Engineer: How does a small binder cover a patch of aromatic side chains while accommodating the charged, mostly acidic residues around it? That is the problem at this site on Activator of Hsp90 ATPase homologue 1/2-like C-terminal domain-containing protein.

The target sequence is: MNFEKITIEAAVNASPQKVWDYYTQPKHITQWNFADPSWCCPSAENDLRVGGKYSARMEAKDGSFGFDFEALYDELESPHKMVYSLTDGRKVDITFKETESGTQIIIVFDAETENPIEMQKDGWQAILNNFKKYVEAG

The starting 64-residue minibinder, our first reference, is: MSFEEMKEILKESVERVKDRIPSQDADFMKKELNDPGLTPGQLNALIFIFDFALRGSVKEIRVR

In silico complex, binder last:
Amino acid sequence: MNFEKITIEAAVNASPQKVWDYYTQPKHITQWNFADPSWCCPSAENDLRVGGKYSARMEAKDGSFGFDFEALYDELESPHKMVYSLTDGRKVDITFKETESGTQIIIVFDAETENPIEMQKDGWQAILNNFKKYVEAG
Amino acid sequence: MSFEEMKEILKESVERVKDRIPSQDADFMKKELNDPGLTPGQLNALIFIFDFALRGSVKEIRVR
Repeated sequence: MNFEKITIEAAVNASPQKVWDYYTQPKHITQWNFADPSWCCPSAENDLRVGGKYSARMEAKDGSFGFDFEALYDELESPHKMVYSLTDGRKVDITFKETESGTQIIIVFDAETENPIEMQKDGWQAILNNFKKYVEAG
Repeated sequence: MSFEEMKEILKESVERVKDRIPSQDADFMKKELNDPGLTPGQLNALIFIFDFALRGSVKEIRVR
């Protein structure tokens, strides 16, 4: 495997179990899984088991574009760790570490090769920040 | 890296892959990236879409 790895993080004022539930349940995923308000996630399905499939529909709100984000789970240790593989073989490794004030989320993912690392980091971080905002509001 | 630099880099990336993706998808990206109203948040979304919709659906995972 020759992919470079990118690390992003967020500190969330919620327990690992709440963070895990909000990250994995479709009714919650549809509320946070977009990088900018001009996009939305109208549906998600999540077969939360090793070998299960995660799928989220992502659409521009004006209807101009849409696609499915899909992944297969390689590892699950609720509520602390998951690893999943994207359709191109890149891996995403997520740790939910308990802290005094809540949860530190650490995501380490394989980078694609066309764009600079910092650009890819910014895109992923925007969604993670939206998740943090959603969890802490609920 | 500045907003304008990132925008130009993404335009170049779209150009590099345009013959490996549906022309409609490349045209969507070009239209969005040339919109004078594009915001930094919208650019972040386009970077993510490029990664997963345009790059992830290309058959590069089948090439070792």

Analyst: All structures and binding outcomes here are computed, not measured.

Engineer: What does E60N do in the binder's tail?

Analyst: It ties with the reference in silico. Neither side chain keeps steady contact with the target, so E60 stays.

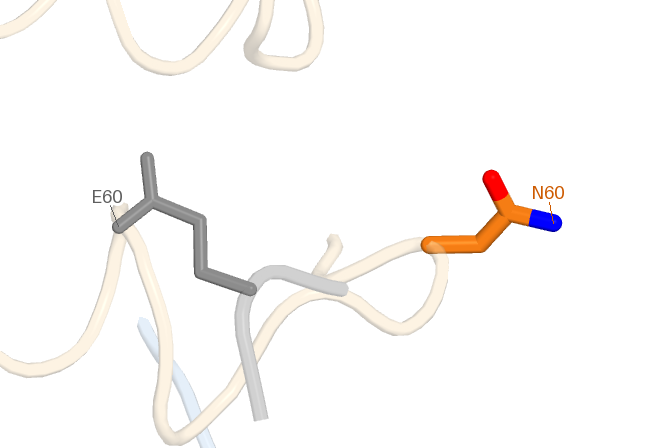
E60N, with the old binder overlaid on the new pose, the old side chain gray and the new orange; target residues, blue in other close-ups, are too distant to appear. Only one of the repeated predictions is pictured each time, with dashes for its possible hydrogen bonds; the text follows the consensus of the predictions, so the two can differ.

Engineer: And I9F, in the first helix?

Analyst: Predicted performance is unchanged. The ring lies against target P116 and M119, which isoleucine already covers.

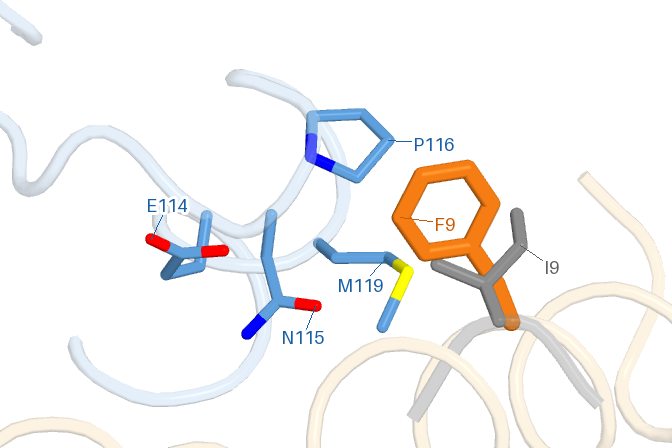
I9F beside target E114, N115, P116 and M119.

Engineer: What about R55S, at the end of the third helix?

Analyst: This design comes out level in silico. Arginine only grazes target E112 through E114, while serine makes a backbone hydrogen bond with target D88. That brings no clear advantage, and the reference stands.

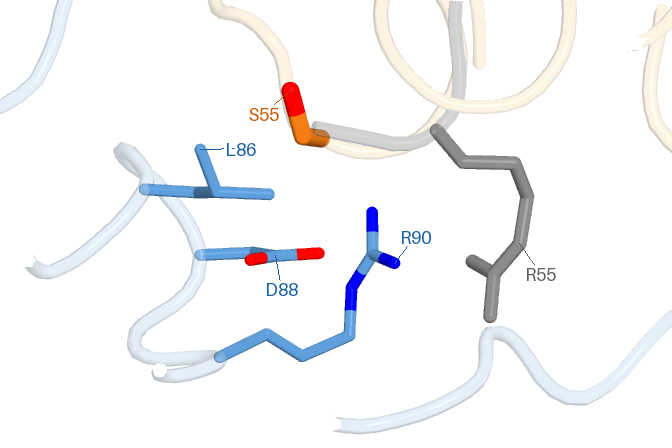
R55S near target L86, D88 and R90, with the old binder overlaid on the new pose.

Engineer: Suppose D25V in the second helix joins F48W and I49L in the third.

Analyst: Together they outperform the reference in silico and are carried forward. Valine replaces a charge against target F65, plausibly a better partner for that ring. Tryptophan keeps target M58 and I127 but trades F69 and W124 for F67. Leucine retains target F65 and F67 and leaves W39. No single mutation can take the credit. Meanwhile, binder R55 moves near target R90, and binder D51 loses its salt bridge to that arginine.

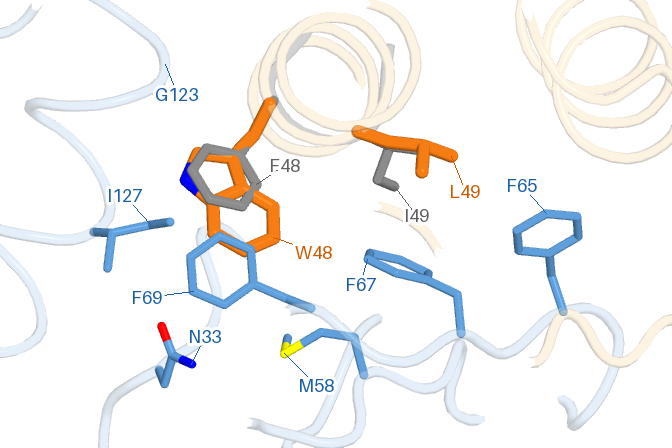
F48W and I49L among target M58, F65, F67, F69 and I127.

Engineer: How does E60N fare on this reference?

Analyst: It is a draw in silico and is not kept. Binder E60 now rests on target D68, with its backbone bonded to target R57. Asparagine preserves both contacts and adds a hydrogen bond to D68, without evident benefit.

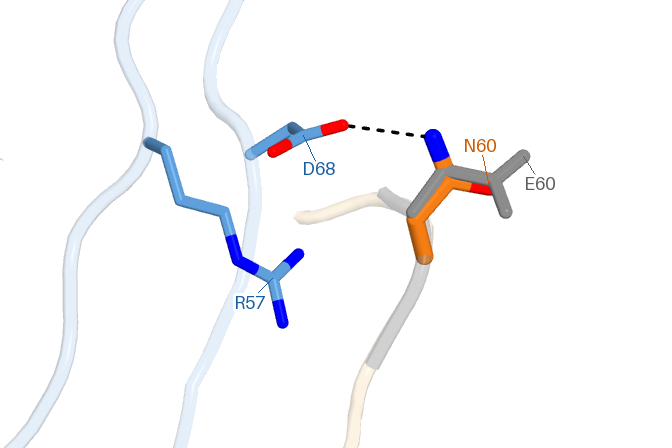
E60N with target R57 and D68.

Engineer: And M1N, at the binder's amino terminus?

Analyst: The prediction hardly moves. Methionine lies on target P116 and M119, whereas asparagine just brushes P116. Binder L10 picks up target M119, which may compensate.

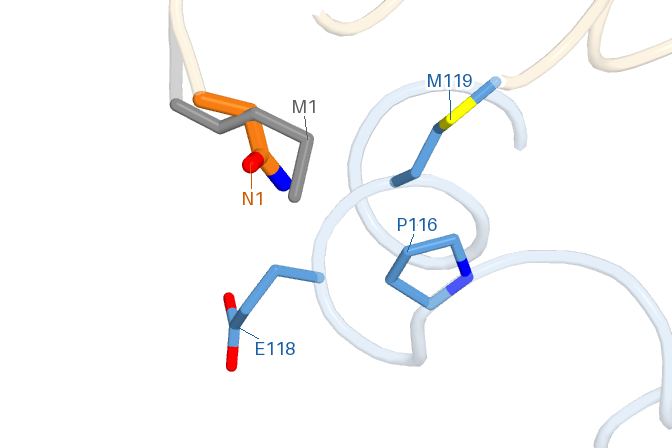
M1N near target P116, E118 and M119.

Engineer: What does R55S do in this background?

Analyst: It outperforms in silico by a wide margin and becomes the reference. Serine keeps the contact with target L86 and the backbone bond to target D88, but removes a positive charge beside target R90. Binder D51 also regains its salt bridge to R90. Relief of repulsion is the likely reason, and it fits the earlier tie: in the starting design, binder R55 is not crowding that charge.

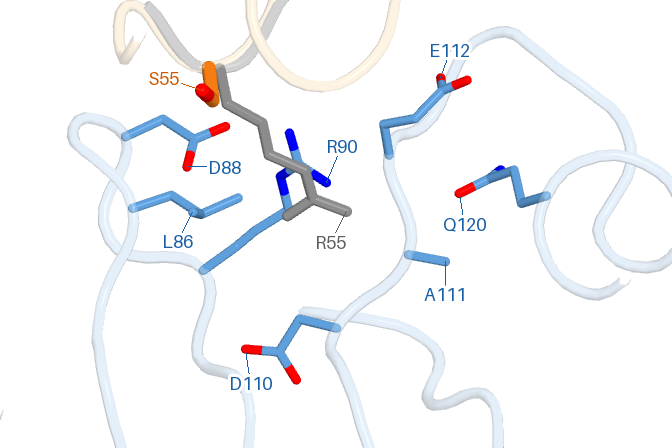
R55S with target L86, D88, R90 and D110.

Engineer: What about R62K in the tail?

Analyst: It matches the reference in silico. Lysine keeps the backbone bond to target G66 and, like arginine, puts a positive charge near target R57.

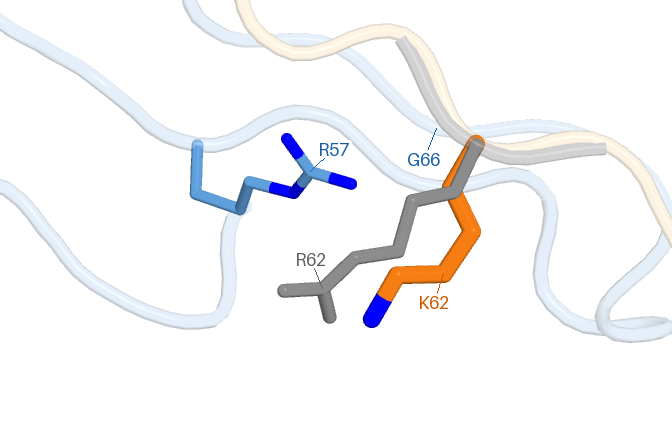
R62K beside target R57 and G66.

Engineer: And M6R, in the first helix?

Analyst: There is no real change in silico. Arginine maintains the contact with target M119 and adds a salt bridge to target D122, perhaps too exposed to water to count for much.

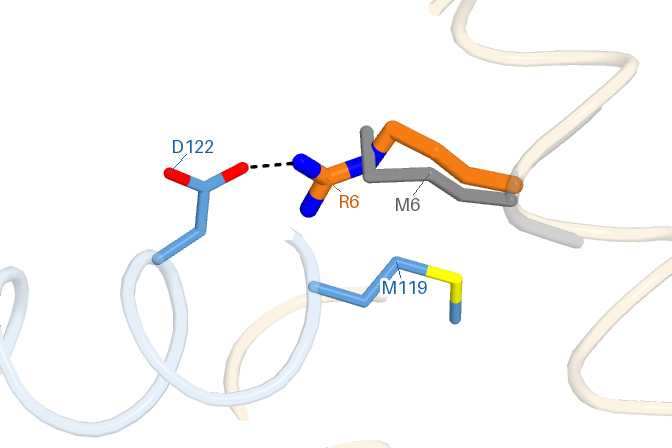
M6R with target M119 and D122.

Engineer: How about G41S, early in the third helix?

Analyst: The two designs run even in silico. Glycine scarcely reaches target A35 and D36. Serine hydrogen-bonds to D36, but binder A45 loses target W39, possibly offsetting the gain.

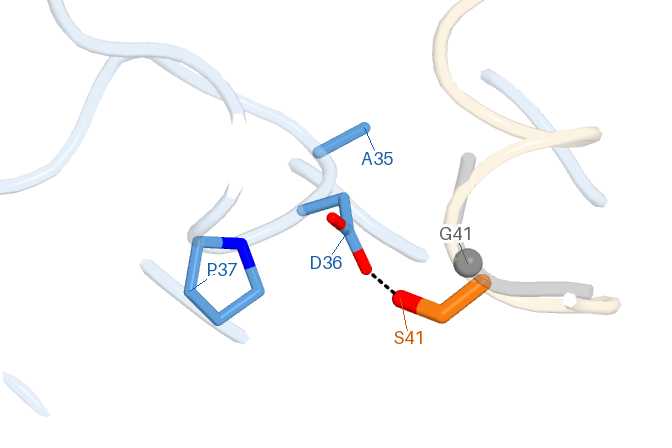
G41S near target A35, D36 and P37.

Engineer: What happens with D51V in the third helix, plus K59M and I61F in the tail?

Analyst: The design underperforms in silico and is set aside. Valine keeps the backbone bond to target R90 but loses the salt bridge, along with a hydrogen bond to target W124 and contact with target E112. Methionine preserves lysine's contacts, and phenylalanine reaches target F67 as well as F65. Losing aspartate's polar bonds is a plausible cause, but it is not isolated, and binder S57 and R64 also lose bonds to the target backbone.

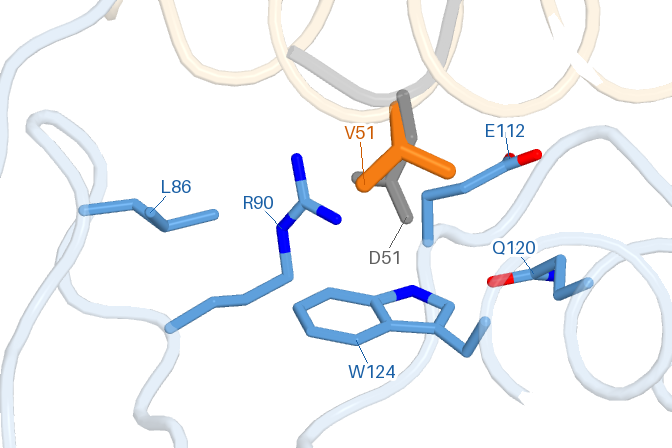
D51V among target L86, R90, E112, Q120 and W124.

Engineer: And K59R alone?

Analyst: It performs on par in silico. Both residues pair with the backbone of target D68 and lie against target E70. Arginine's extra salt bridge to E70 earns no clear advantage.

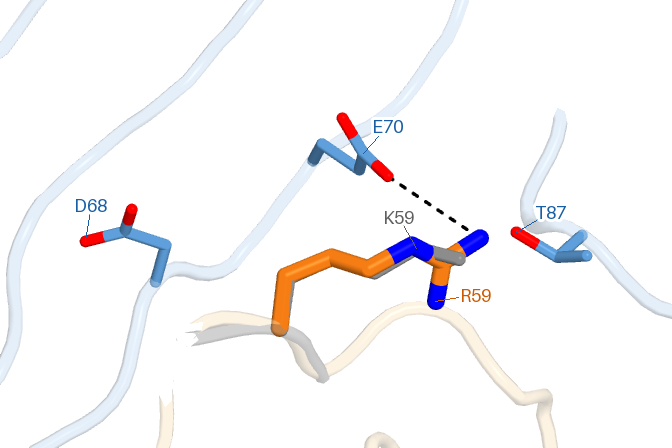
K59R with target D68, E70 and T87.

Engineer: What does M6Q do?

Analyst: In silico, it makes little difference. Glutamine touches target M119 as methionine and arginine do, suggesting that several long side chains serve here.

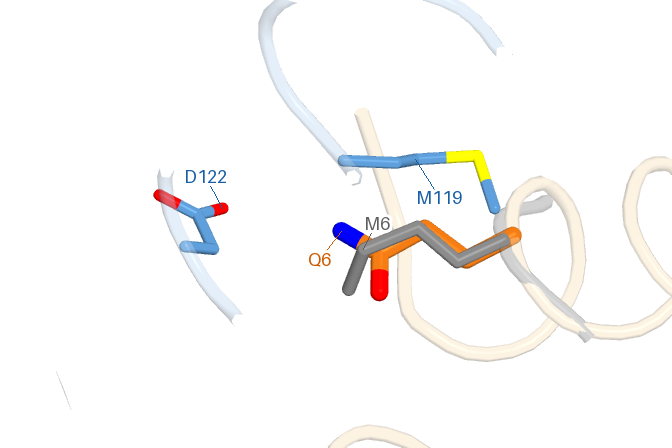
M6Q beside target M119 and D122.

Engineer: And F50N, in the third helix?

Analyst: That mutation underperforms in silico, so F50 stays. The ring spans target E112, E114 and N115, whereas asparagine only skims N115. Even this polar loop appears to favor a broad surface to lean on.

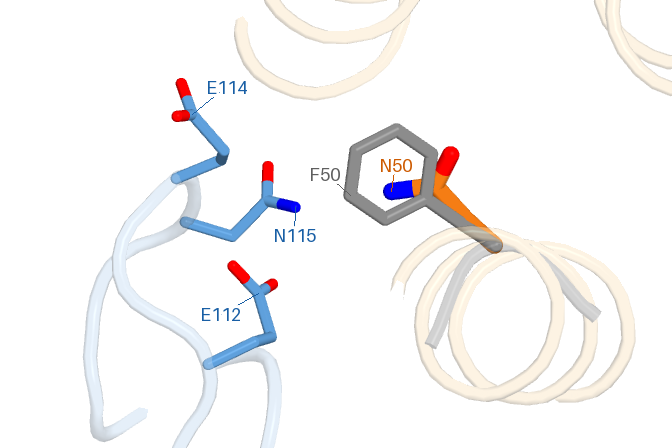
F50N against target E112, E114 and N115.

Engineer: What about F52V, in the same helix?

Analyst: It outperforms the reference in silico and replaces it. Valine keeps target F69 and gives up target W124. Elsewhere, binder W48 gains target F67, and binder N44 reaches target D122 and A126, though binder L49, F50 and L54 lose some contact. A smaller side chain may let the helix settle more comfortably.

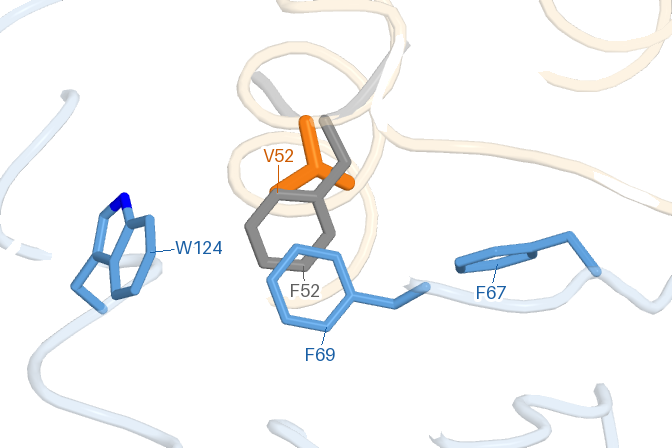
F52V with target F67, F69 and W124.

Engineer: And V52L and L54R in that helix, together with K59R?

Analyst: In silico, the combination underperforms. Leucine touches target F67 as well as F69, while binder W48 loses F67. At position 54, arginine turns a simple contact with target E112 into a salt bridge and reaches target T113 and E114, but binder R16 loses its bond to the E114 backbone. Binder R59 again bridges to target E70. Crowding at position 52 would fit valine's advantage over phenylalanine, although these mutations cannot be separated.

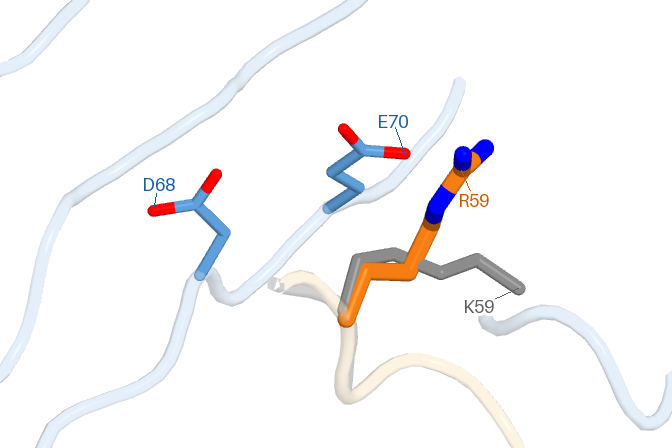
K59R beside target D68 and E70.

Engineer: Which design ranks highest overall?

Analyst: The one carrying D25V, F48W, I49L, F52V and R55S. It far outperforms the start in silico, and its interface is predicted with confidence.

Its sequence is: MSFEEMKEILKESVERVKDRIPSQVADFMKKELNDPGLTPGQLNALIWLFDVALSGSVKEIRVR

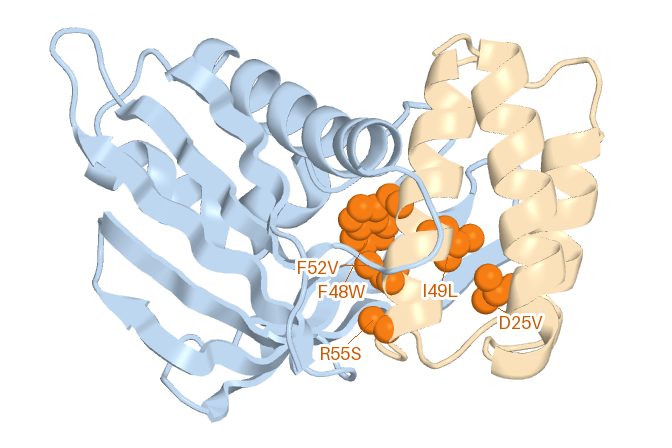
The final complex, with the target pale blue, the binder pale orange and side chains that differ from the start as orange spheres.

Engineer: So what does this target want from a binder?

Analyst: The predictions favor hydrophobic side chains of suitable size over target F65, F67 and F69: binder V25, W48 and L49, supported only as a group, and a compact valine at 52. At the rim, they favor binder F50's ring against the acidic loop, aspartate at 51 facing target R90, and a small, neutral serine at 55. In the model, binder R16 and R20 pair with target E114, while the tail forms backbone bonds along the target's strand.

They argue against a positive charge at 55 when it sits beside target R90, a small polar residue at 50, a bulky ring at 52 and, less certainly, removing the acid at 51. Extra polar bonds from binder positions 6, 41, 59 and 60 bring no clear predicted gain.